# Shaping a nanobody against ribosomal protein uS11

The target is uS11, a protein of the small ribosomal subunit, here from candidate-phyla bacteria. Its binding site consists mostly of beta strands, bordered by loops and helices.

Target sequence: MARTAKRTLASGTLFIQATYNNTMVTLADKEGNTVAWSSSGALGFSGAKKGTPFAAAKVGELLGEKAAMMGVKEVDVVIRGVGSGRESALRGFAGKGIEVTRIADDTPVPHNGPRPPKPRRI

Starting nanobody: EVQLVESGGGLVQPGGSLTLSCAASGFTISGYLVAWYRQAPGKKRELVAGIASNGDPEYMDSVKGRFTISRDNAKNSVYLQMNSLRAEDTAVYYCAAMGFRRPPLEYWGQGTLVTVSS

Co-folded model of the target and the binder:
């Protein structure tokens, strides 16, 4: 049984923040420490393309590759924002074989509803 | 109370430099991903740069090579060094801190104005 405690992360939290003009994906350990992150802007997408499902999928795939290299077997997912890339980023990440154990939408909303607020054009 | 306070904005000529500061109080910023956003009048707010708790930075393409984000956890602060400023960099700059514990927390500053004008 091989166990690399210094460089491995068996489980963690995947944080996806999708706005109309950017998708950011962050992998954190159980204590909230960031171990990897990226965004569609950092991958060279520009303008309206930064918020597309295609750009989001590429960010998710990158984080999935990084997570797999670290030995991650499963993640909880926390989603913020209502941009179109939310599902594409998650699908791109999960396509690297890492189990998604749970998904939570933590977009700030009034207490009385689970529905995320609509993003504002800025 | 929990606050992020931006400072360092001002009027600067094209080609000039500014350093923005984002100071946190009421919480320890070291565990947070901190990002700078900007919003020009009539434009969408956009991500400019971010720095993860481990110091790993990311930049929007148009500022790469001109802007540098850094953090000083001992001072509970994050900085954005902006060099080779252009008129298109004129905006209100906001810092935001994003925590990855459950429930995830997000704090925003009130913004600092940067004007690049000759």
């Amino acid at each position: 049984m091989a166990r690399t405690a210094k460089r491995t992360l068996a489980s963690g939290t995947l944080f996806i923040q999708a706005t109309y003009n950017n998708t950011m994906v962050t992998l954190a350990d159980k204590e909230g420490n960031t171990v990897a992150w990226s965004s569609s802007g950092a991958l060279g997408f520009s303008g309206a393309k930064k918020g597309t499902p295609f750009a989001a999928a590429k960010v998710g795939e990158l984080l999935g590759e990084k997570a797999a290299m670290m030995g991650v077997k499963e993640v909880d997912v926390v989603i913020r924002g209502v941009g179109s890339g939310r599902e594409s980023a998650l699908r791109g990440f999960a396509g690297k074989g890492i189990e998604v154990t749970r998904i939570a939408d933590d977009t700030p909303v009034p207490h009385n509803g689970p529905r995320p607020p609509k993003p504002r054009r800025i | 109370e929990v606050q992020l306070v931006e400072s360092g904005g001002g009027l600067v000529q094209p080609g000039g430099s500014l350093t923005l500061s984002c100071a946190a109080s009421g919480f320890t910023i070291s565990g947070y991903l901190v990002a700078w956003y900007r919003q020009a009048p009539g434009k969408k707010r956009e991500l400019v740069a971010g720095i993860a708790s481990n110091g790993d930075p990311e930049y929007m393409d148009s500022v790469k090579g001109r802007f540098t984000i850094s953090r000083d956890n001992a001072k509970n602060s994050v900085y954005l060094q902006m060099n080779s400023l252009r008129a298109e960099d004129t905006a209100v700059y906001y810092c935001a801190a994003m925590g990855f514990r459950r429930p995830p927390l997000e704090y925003w500053g009130q913004g600092t104005l940067v004007t690049v004008s000759s």

All structures and binding outcomes here are computed predictions, and experiments might disagree. Swaps are always in the binder, and numbering runs sequentially along each chain rather than following an antibody scheme.

## 1. L33->I/L105->W

L33 in the binder's CDR1 loop rests against target W37, while L105 in CDR3 grazes target R80. Would this candidate bind less well than the starting design?

Result: Yes, it is predicted to bind less well. No reliable pose emerges, and neither swap can be blamed individually.

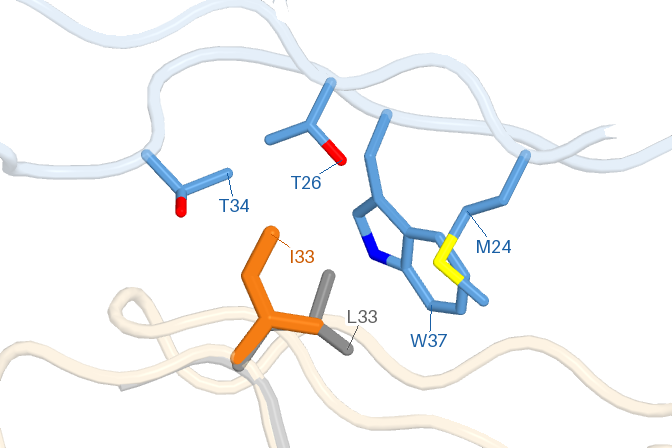
L33->I overlaid on the earlier pose, with the old side chain gray, the new one orange and target M24, T26, T34 and W37 blue. The close-ups each come from a single predicted structure, whose polar contacts are dashed; the discussion ignores those that don't recur across predictions.

## 2. R102->D

Binder R102 in CDR3 touches target V78 and sits near the target's own R102. True or false: an aspartate here binds less tightly.

Result: True, modelled binding loosens. Removing a like-charge pairing sounds helpful, and without a dependable pose the loss goes unexplained.

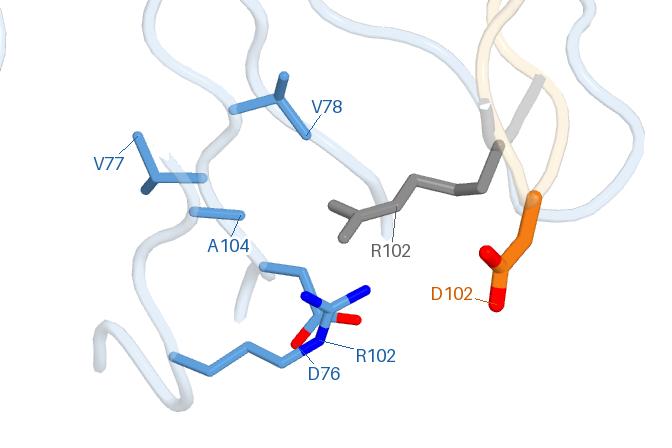
R102->D near target D76, V78 and R102.

## 3. P104->I

P104 in CDR3 lies against target R80 and D106. Where does this candidate land relative to the starting design?

Result: On par in predicted binding, so proline stays. Isoleucine keeps target D106 and trades R80 for F15, apparently an even exchange.

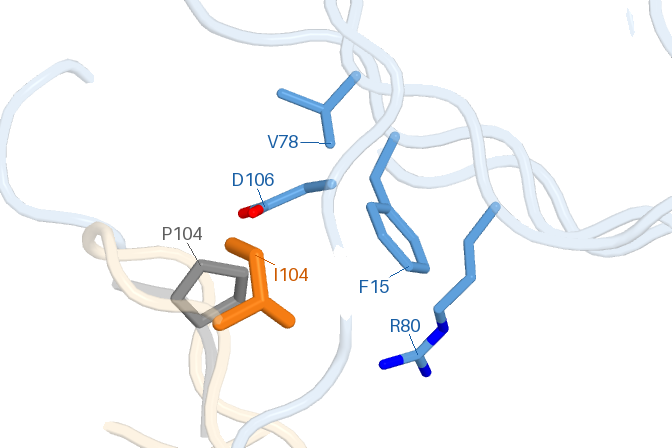
P104->I beside target F15, R80 and D106.

## 4. S53->N/L105->K

S53 in CDR2 hydrogen-bonds to the backbone of target T34, and binder L105 skims target R80. Would you expect these swaps to destabilize the complex?

Result: No, the complex is predicted to be more stable, and both carry forward. N53 keeps the backbone bond and also reaches the side chain of target T34, while K105 remains peripheral. The added bond may explain the gain, though neither swap is tested alone.

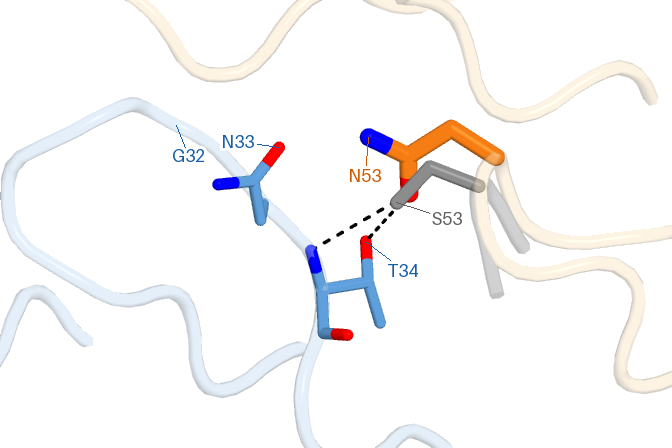
S53->N beside target G32, N33 and T34.

## 5. R101->N/P104->E

In CDR3, R101 brushes target E31 and G32, while P104 meets target F15, R80 and D106. Does binding survive these swaps intact?

Result: No, predicted binding weakens sharply, leaving no trustworthy pose. Making the loop more negative near the target's acidic E31 and D106 may be responsible.

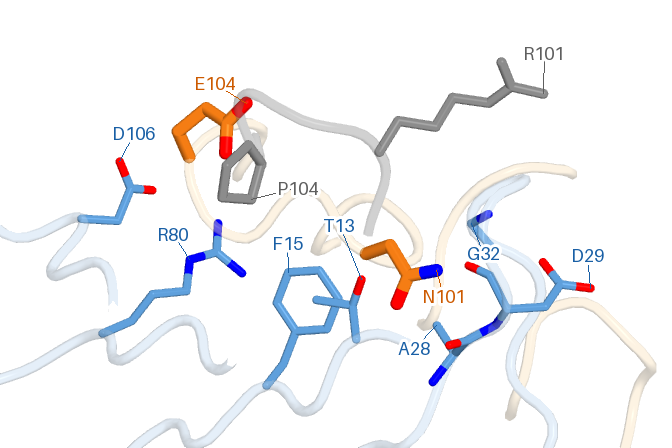
R101->N/P104->E overlaid on the earlier pose, near target F15, G32, R80 and D106.

## 6. Y32->M/N54->S/F100->Y

Y32 in CDR1 has no lasting contact, N54 in CDR2 hydrogen-bonds to target T34's backbone, and F100 in CDR3 covers target F15, T26 and G32. Does this candidate retain, exceed or fall short of the binding of the best design so far?

Result: It exceeds it in the prediction, and all three swaps are kept. M32 and S54 bond through their backbones to target T34, and S54 also touches target V35 and bonds to its backbone. Y100 lies on target F15, T26 and T34, hydrogen-bonding to Q17 and T26.

The pose shifts too. Binder G31 gains backbone bonds to target T34 and binder L47 meets target W37, while framework links to target N21 and K50 disappear, as does binder A52's contact with W37. Closer pairing with the target strand plausibly drives the gain.

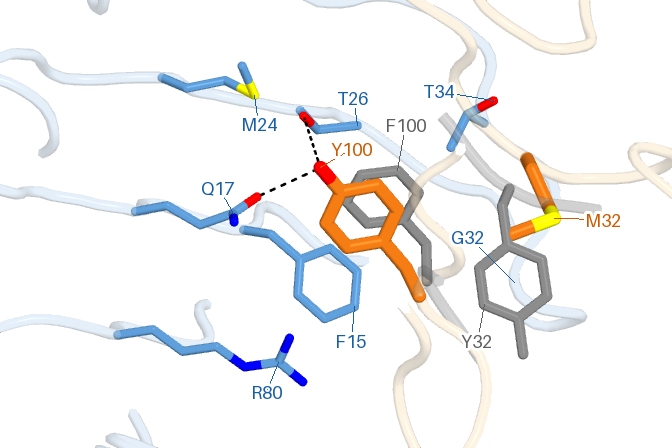
F100->Y and Y32->M with target F15, Q17, T26 and T34.

## 7. A52->W/D56->V/P104->W

In CDR2, A52 nestles against target T34 and V35, while D56 touches target A36, hydrogen-bonds with W37 and forms a salt bridge with K66. Binder P104 now has no steady partner. Would this candidate bind less well than the best design so far?

Result: Yes, far less well by prediction, with no settled pose. Tryptophan may overfill alanine's space, and valine cannot form a salt bridge.

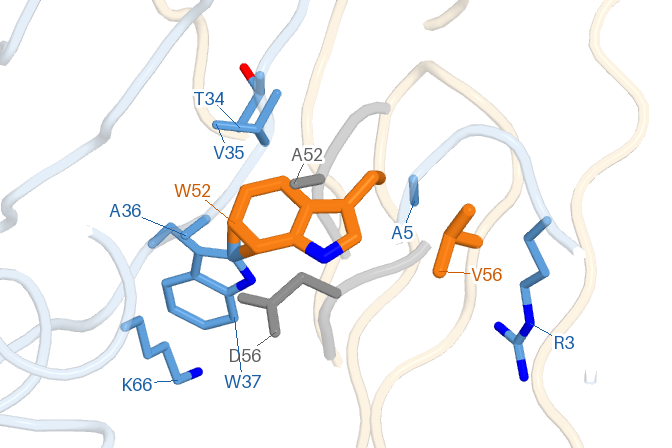
A52->W and D56->V near target T34, V35, W37 and K66.

## 8. G31->S

G31 in CDR1 bonds through its backbone to target T34. True or false: serine here loosens binding.

Result: True, computed binding is much looser, and the binder cannot be placed reliably. Glycine's flexibility may help the loop settle, but the contacts do not establish a cause.

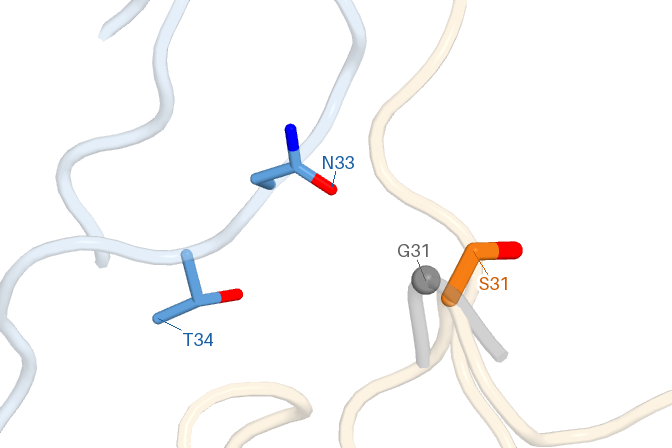
G31->S beside target N33 and T34.

## 9. S54->V

Binder S54 hydrogen-bonds to the backbones of target T34 and V35. Where does a valine here land relative to the best design so far?

Result: Far below it in predicted binding. Valine still touches target V35 but loses those bonds, and binder G31, M32 and G50 lose backbone bonds too. A branched side chain with no hydroxyl probably disturbs the whole pairing.

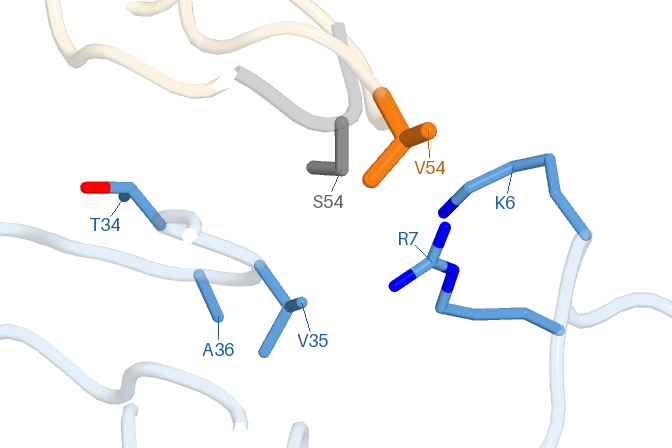
S54->V near target T34, V35 and A36.

## 10. G31->E/A52->L/S54->T

Binder G31, A52 and S54 all contact target T34, and the latter two also touch V35. Would you expect these swaps to destabilize the complex?

Result: Yes, the modelled complex is greatly destabilized and has no clear pose. Every swap adds bulk where the backbones approach closely, which suggests crowding.

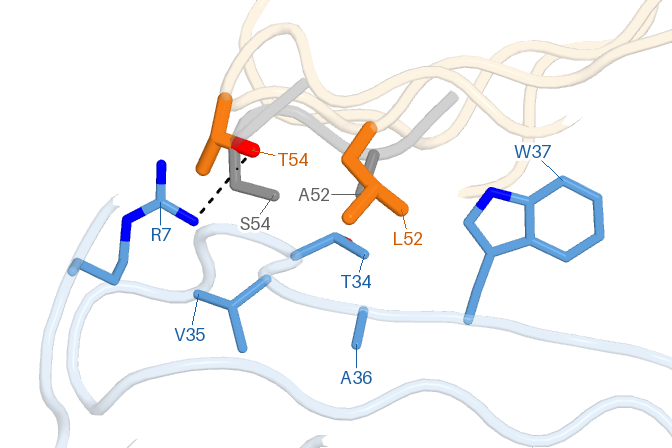
A52->L and S54->T near target T34, V35 and W37.

## 11. N53->S/S54->N

Binder N53 and S54 both pair with target T34's backbone. Does binding survive a return to their starting residues intact?

Result: No, it is predicted to weaken greatly. S53 still bonds to target T34 and N54 to target V35, and binder D61 gains a bond to target G41. However, position 54 loses its backbone pairing, and binder G31, M32 and G50 shed bonds, which likely outweighs that gain.

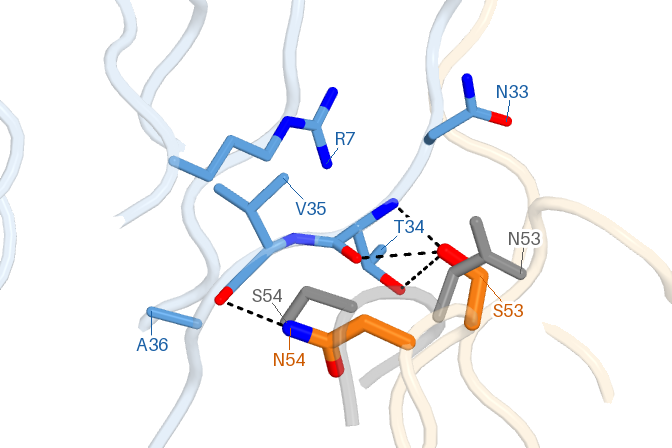
N53->S/S54->N beside target N33, T34 and V35.

## 12. S54->Y/Y100->I

Binder S54 holds target T34 and V35, while binder Y100 covers target F15 and bonds to Q17 and T26. Does this candidate retain, exceed or fall short of the best binding so far?

Result: It falls far short in the prediction, without a credible pose. Tyrosine may be too large at 54, and isoleucine offers neither ring nor hydroxyl at 100.

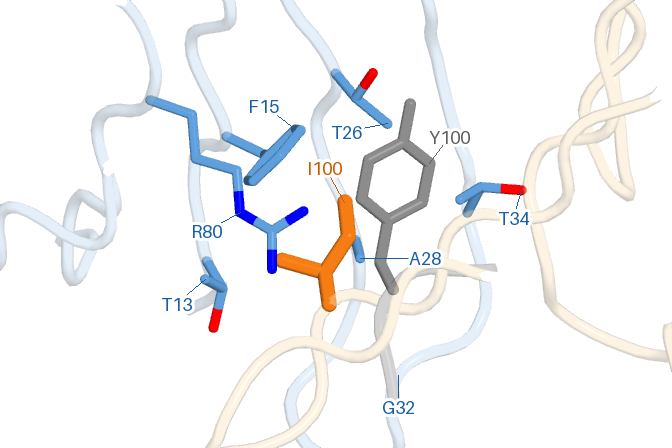
Y100->I near target F15, T26 and T34.

## 13. S54->N

Binder S54, bonded to target T34 and V35, reverts by itself. Would this candidate bind less well than the best design so far?

Result: Yes, modelled binding drops. Asparagine keeps the target V35 contacts and reaches R7, but loses the T34 pairing, and binder D56 loses a bond to target W37's backbone. This isolates serine's value, probably as a compact hydrogen-bonding residue.

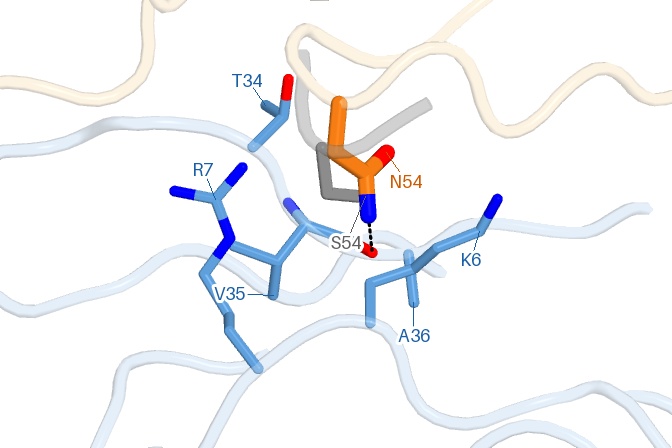
S54->N near target R7, T34 and V35.

## 14. G50->I/N53->Q

In CDR2, G50 bonds through its backbone to target W37, as N53 does to target T34. True or false: this candidate binds less tightly than the best design so far.

Result: True, far less tightly as computed, and its placement is uncertain. Either larger side chain could push the loop off the strand.

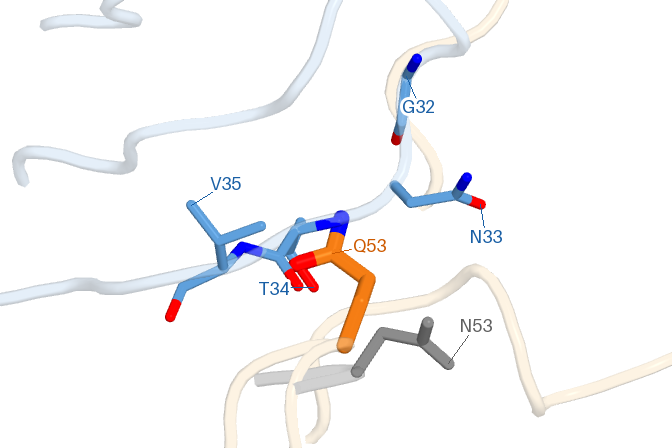
N53->Q overlaid on the earlier pose, near target N33, T34 and V35.

## 15. L33->M

Binder L33 leans on target W37. Where does a methionine here land relative to the best design so far?

Result: Far below it in predicted binding, with no convincing pose. Both residues are hydrophobic, so leucine's particular shape seems to matter.

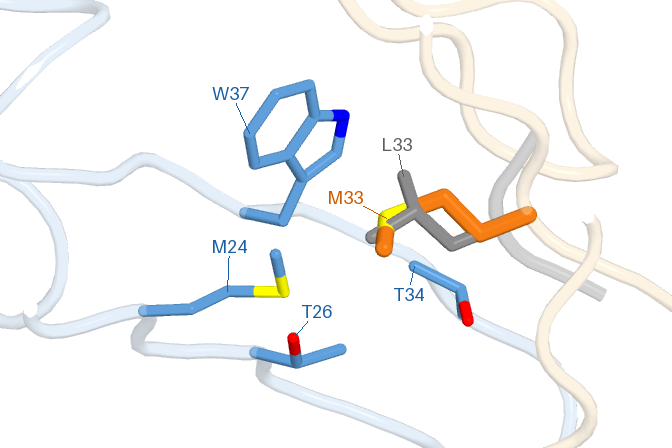
L33->M near target M24, T34 and W37.

## 16. S54->R/Y100->D/E106->Y

Binder S54 grips target T34 and V35, and binder Y100 sits over target F15, T26 and T34. E106 in CDR3 has no regular partner. Would you expect these swaps to destabilize the complex?

Result: Yes, severe destabilization is predicted, and no pose is secure. Arginine may crowd the strand, while aspartate gives up aromatic packing.

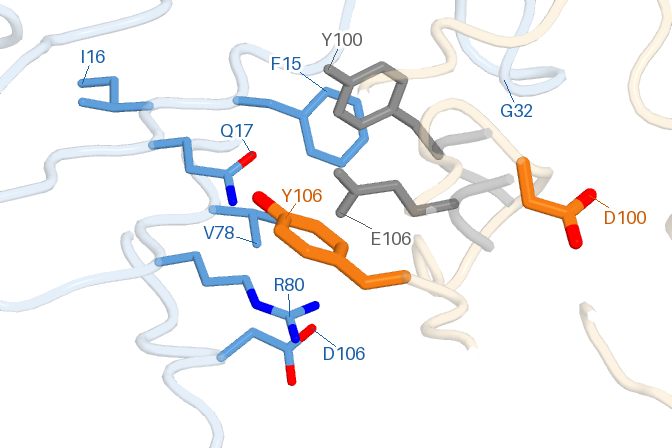
Y100->D and E106->Y near target F15, Q17 and R80.

## 17. P57->A

P57 in CDR2 makes only glancing contact with target W37. Does binding survive this swap intact?

Result: Yes, and predicted binding improves, so alanine is kept. Its contact is just as faint, which leaves the gain unexplained. Removing proline's rigid ring might let neighboring binder D56 and E58 settle more comfortably.

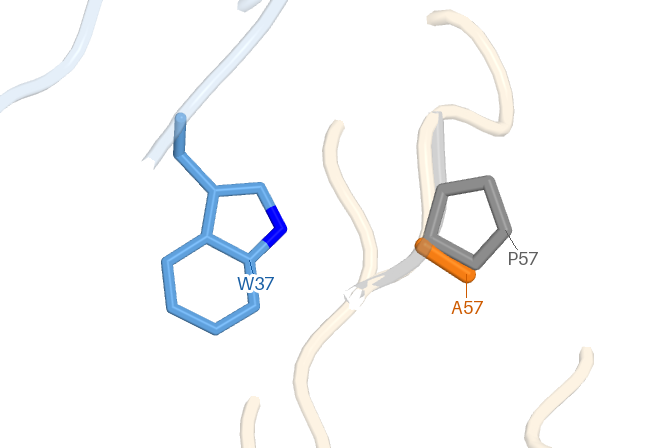
P57->A beside target W37.

## 18. G31->S/Y100->F

Binder G31 pairs with target T34, and binder Y100 hydrogen-bonds to target T26. Does this candidate retain, exceed or fall short of the binding of the best design so far?

Result: It is predicted to fall short. S31 keeps the backbone bonds and touches target N33, so serine can fit here. F100 keeps its packing but loses the bond to target T26. That loss may matter, although G31->S also hurts alone in candidate 8.

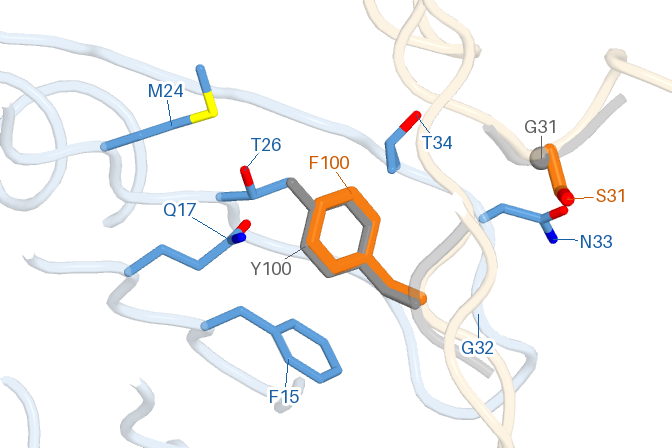
G31->S/Y100->F with target F15, T26, N33 and T34.

## What this target wants

The best design overall is candidate 17, carrying Y32->M/S53->N/N54->S/P57->A/F100->Y/L105->K. It is predicted to bind far better than the start, with moderate confidence in the modelled interface.

Final sequence: EVQLVESGGGLVQPGGSLTLSCAASGFTISGMLVAWYRQAPGKKRELVAGIANSGDAEYMDSVKGRFTISRDNAKNSVYLQMNSLRAEDTAVYYCAAMGYRRPPKEYWGQGTLVTVSS

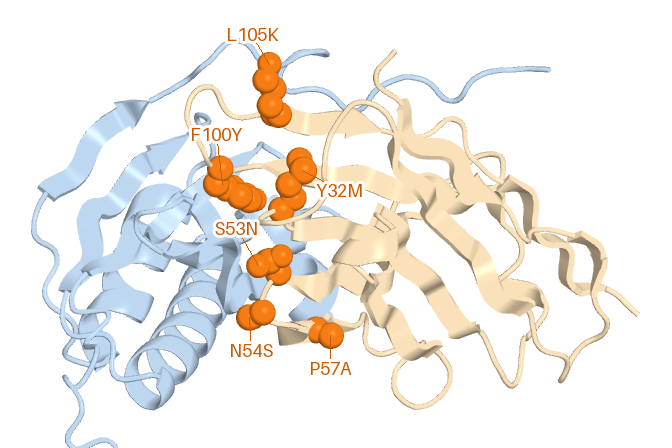
The final complex, with the target pale blue, the binder pale orange and side chains that differ from the start as orange spheres.

The predictions favor a binder whose backbone hugs the target strand from T34 to W37, hydrogen-bonding through binder positions 31, 32, 50, 53, 54 and 56. Small side chains suit this close approach. Single swaps support serine at 54, glycine at 31 and alanine over proline at 57, whereas support for M32, G50, A52 and N53 comes only from combined swaps.

Around that core, the predictions favor leucine at 33 against target W37 and tyrosine at 100 over target F15 and T26, though tyrosine is never tested alone. The binder's acidic D56 and E58 pair with target K66. The changes they disfavor are added bulk along the strand, most clearly at 54, and combinations that remove the charge at 56 or the aromatic ring at 100.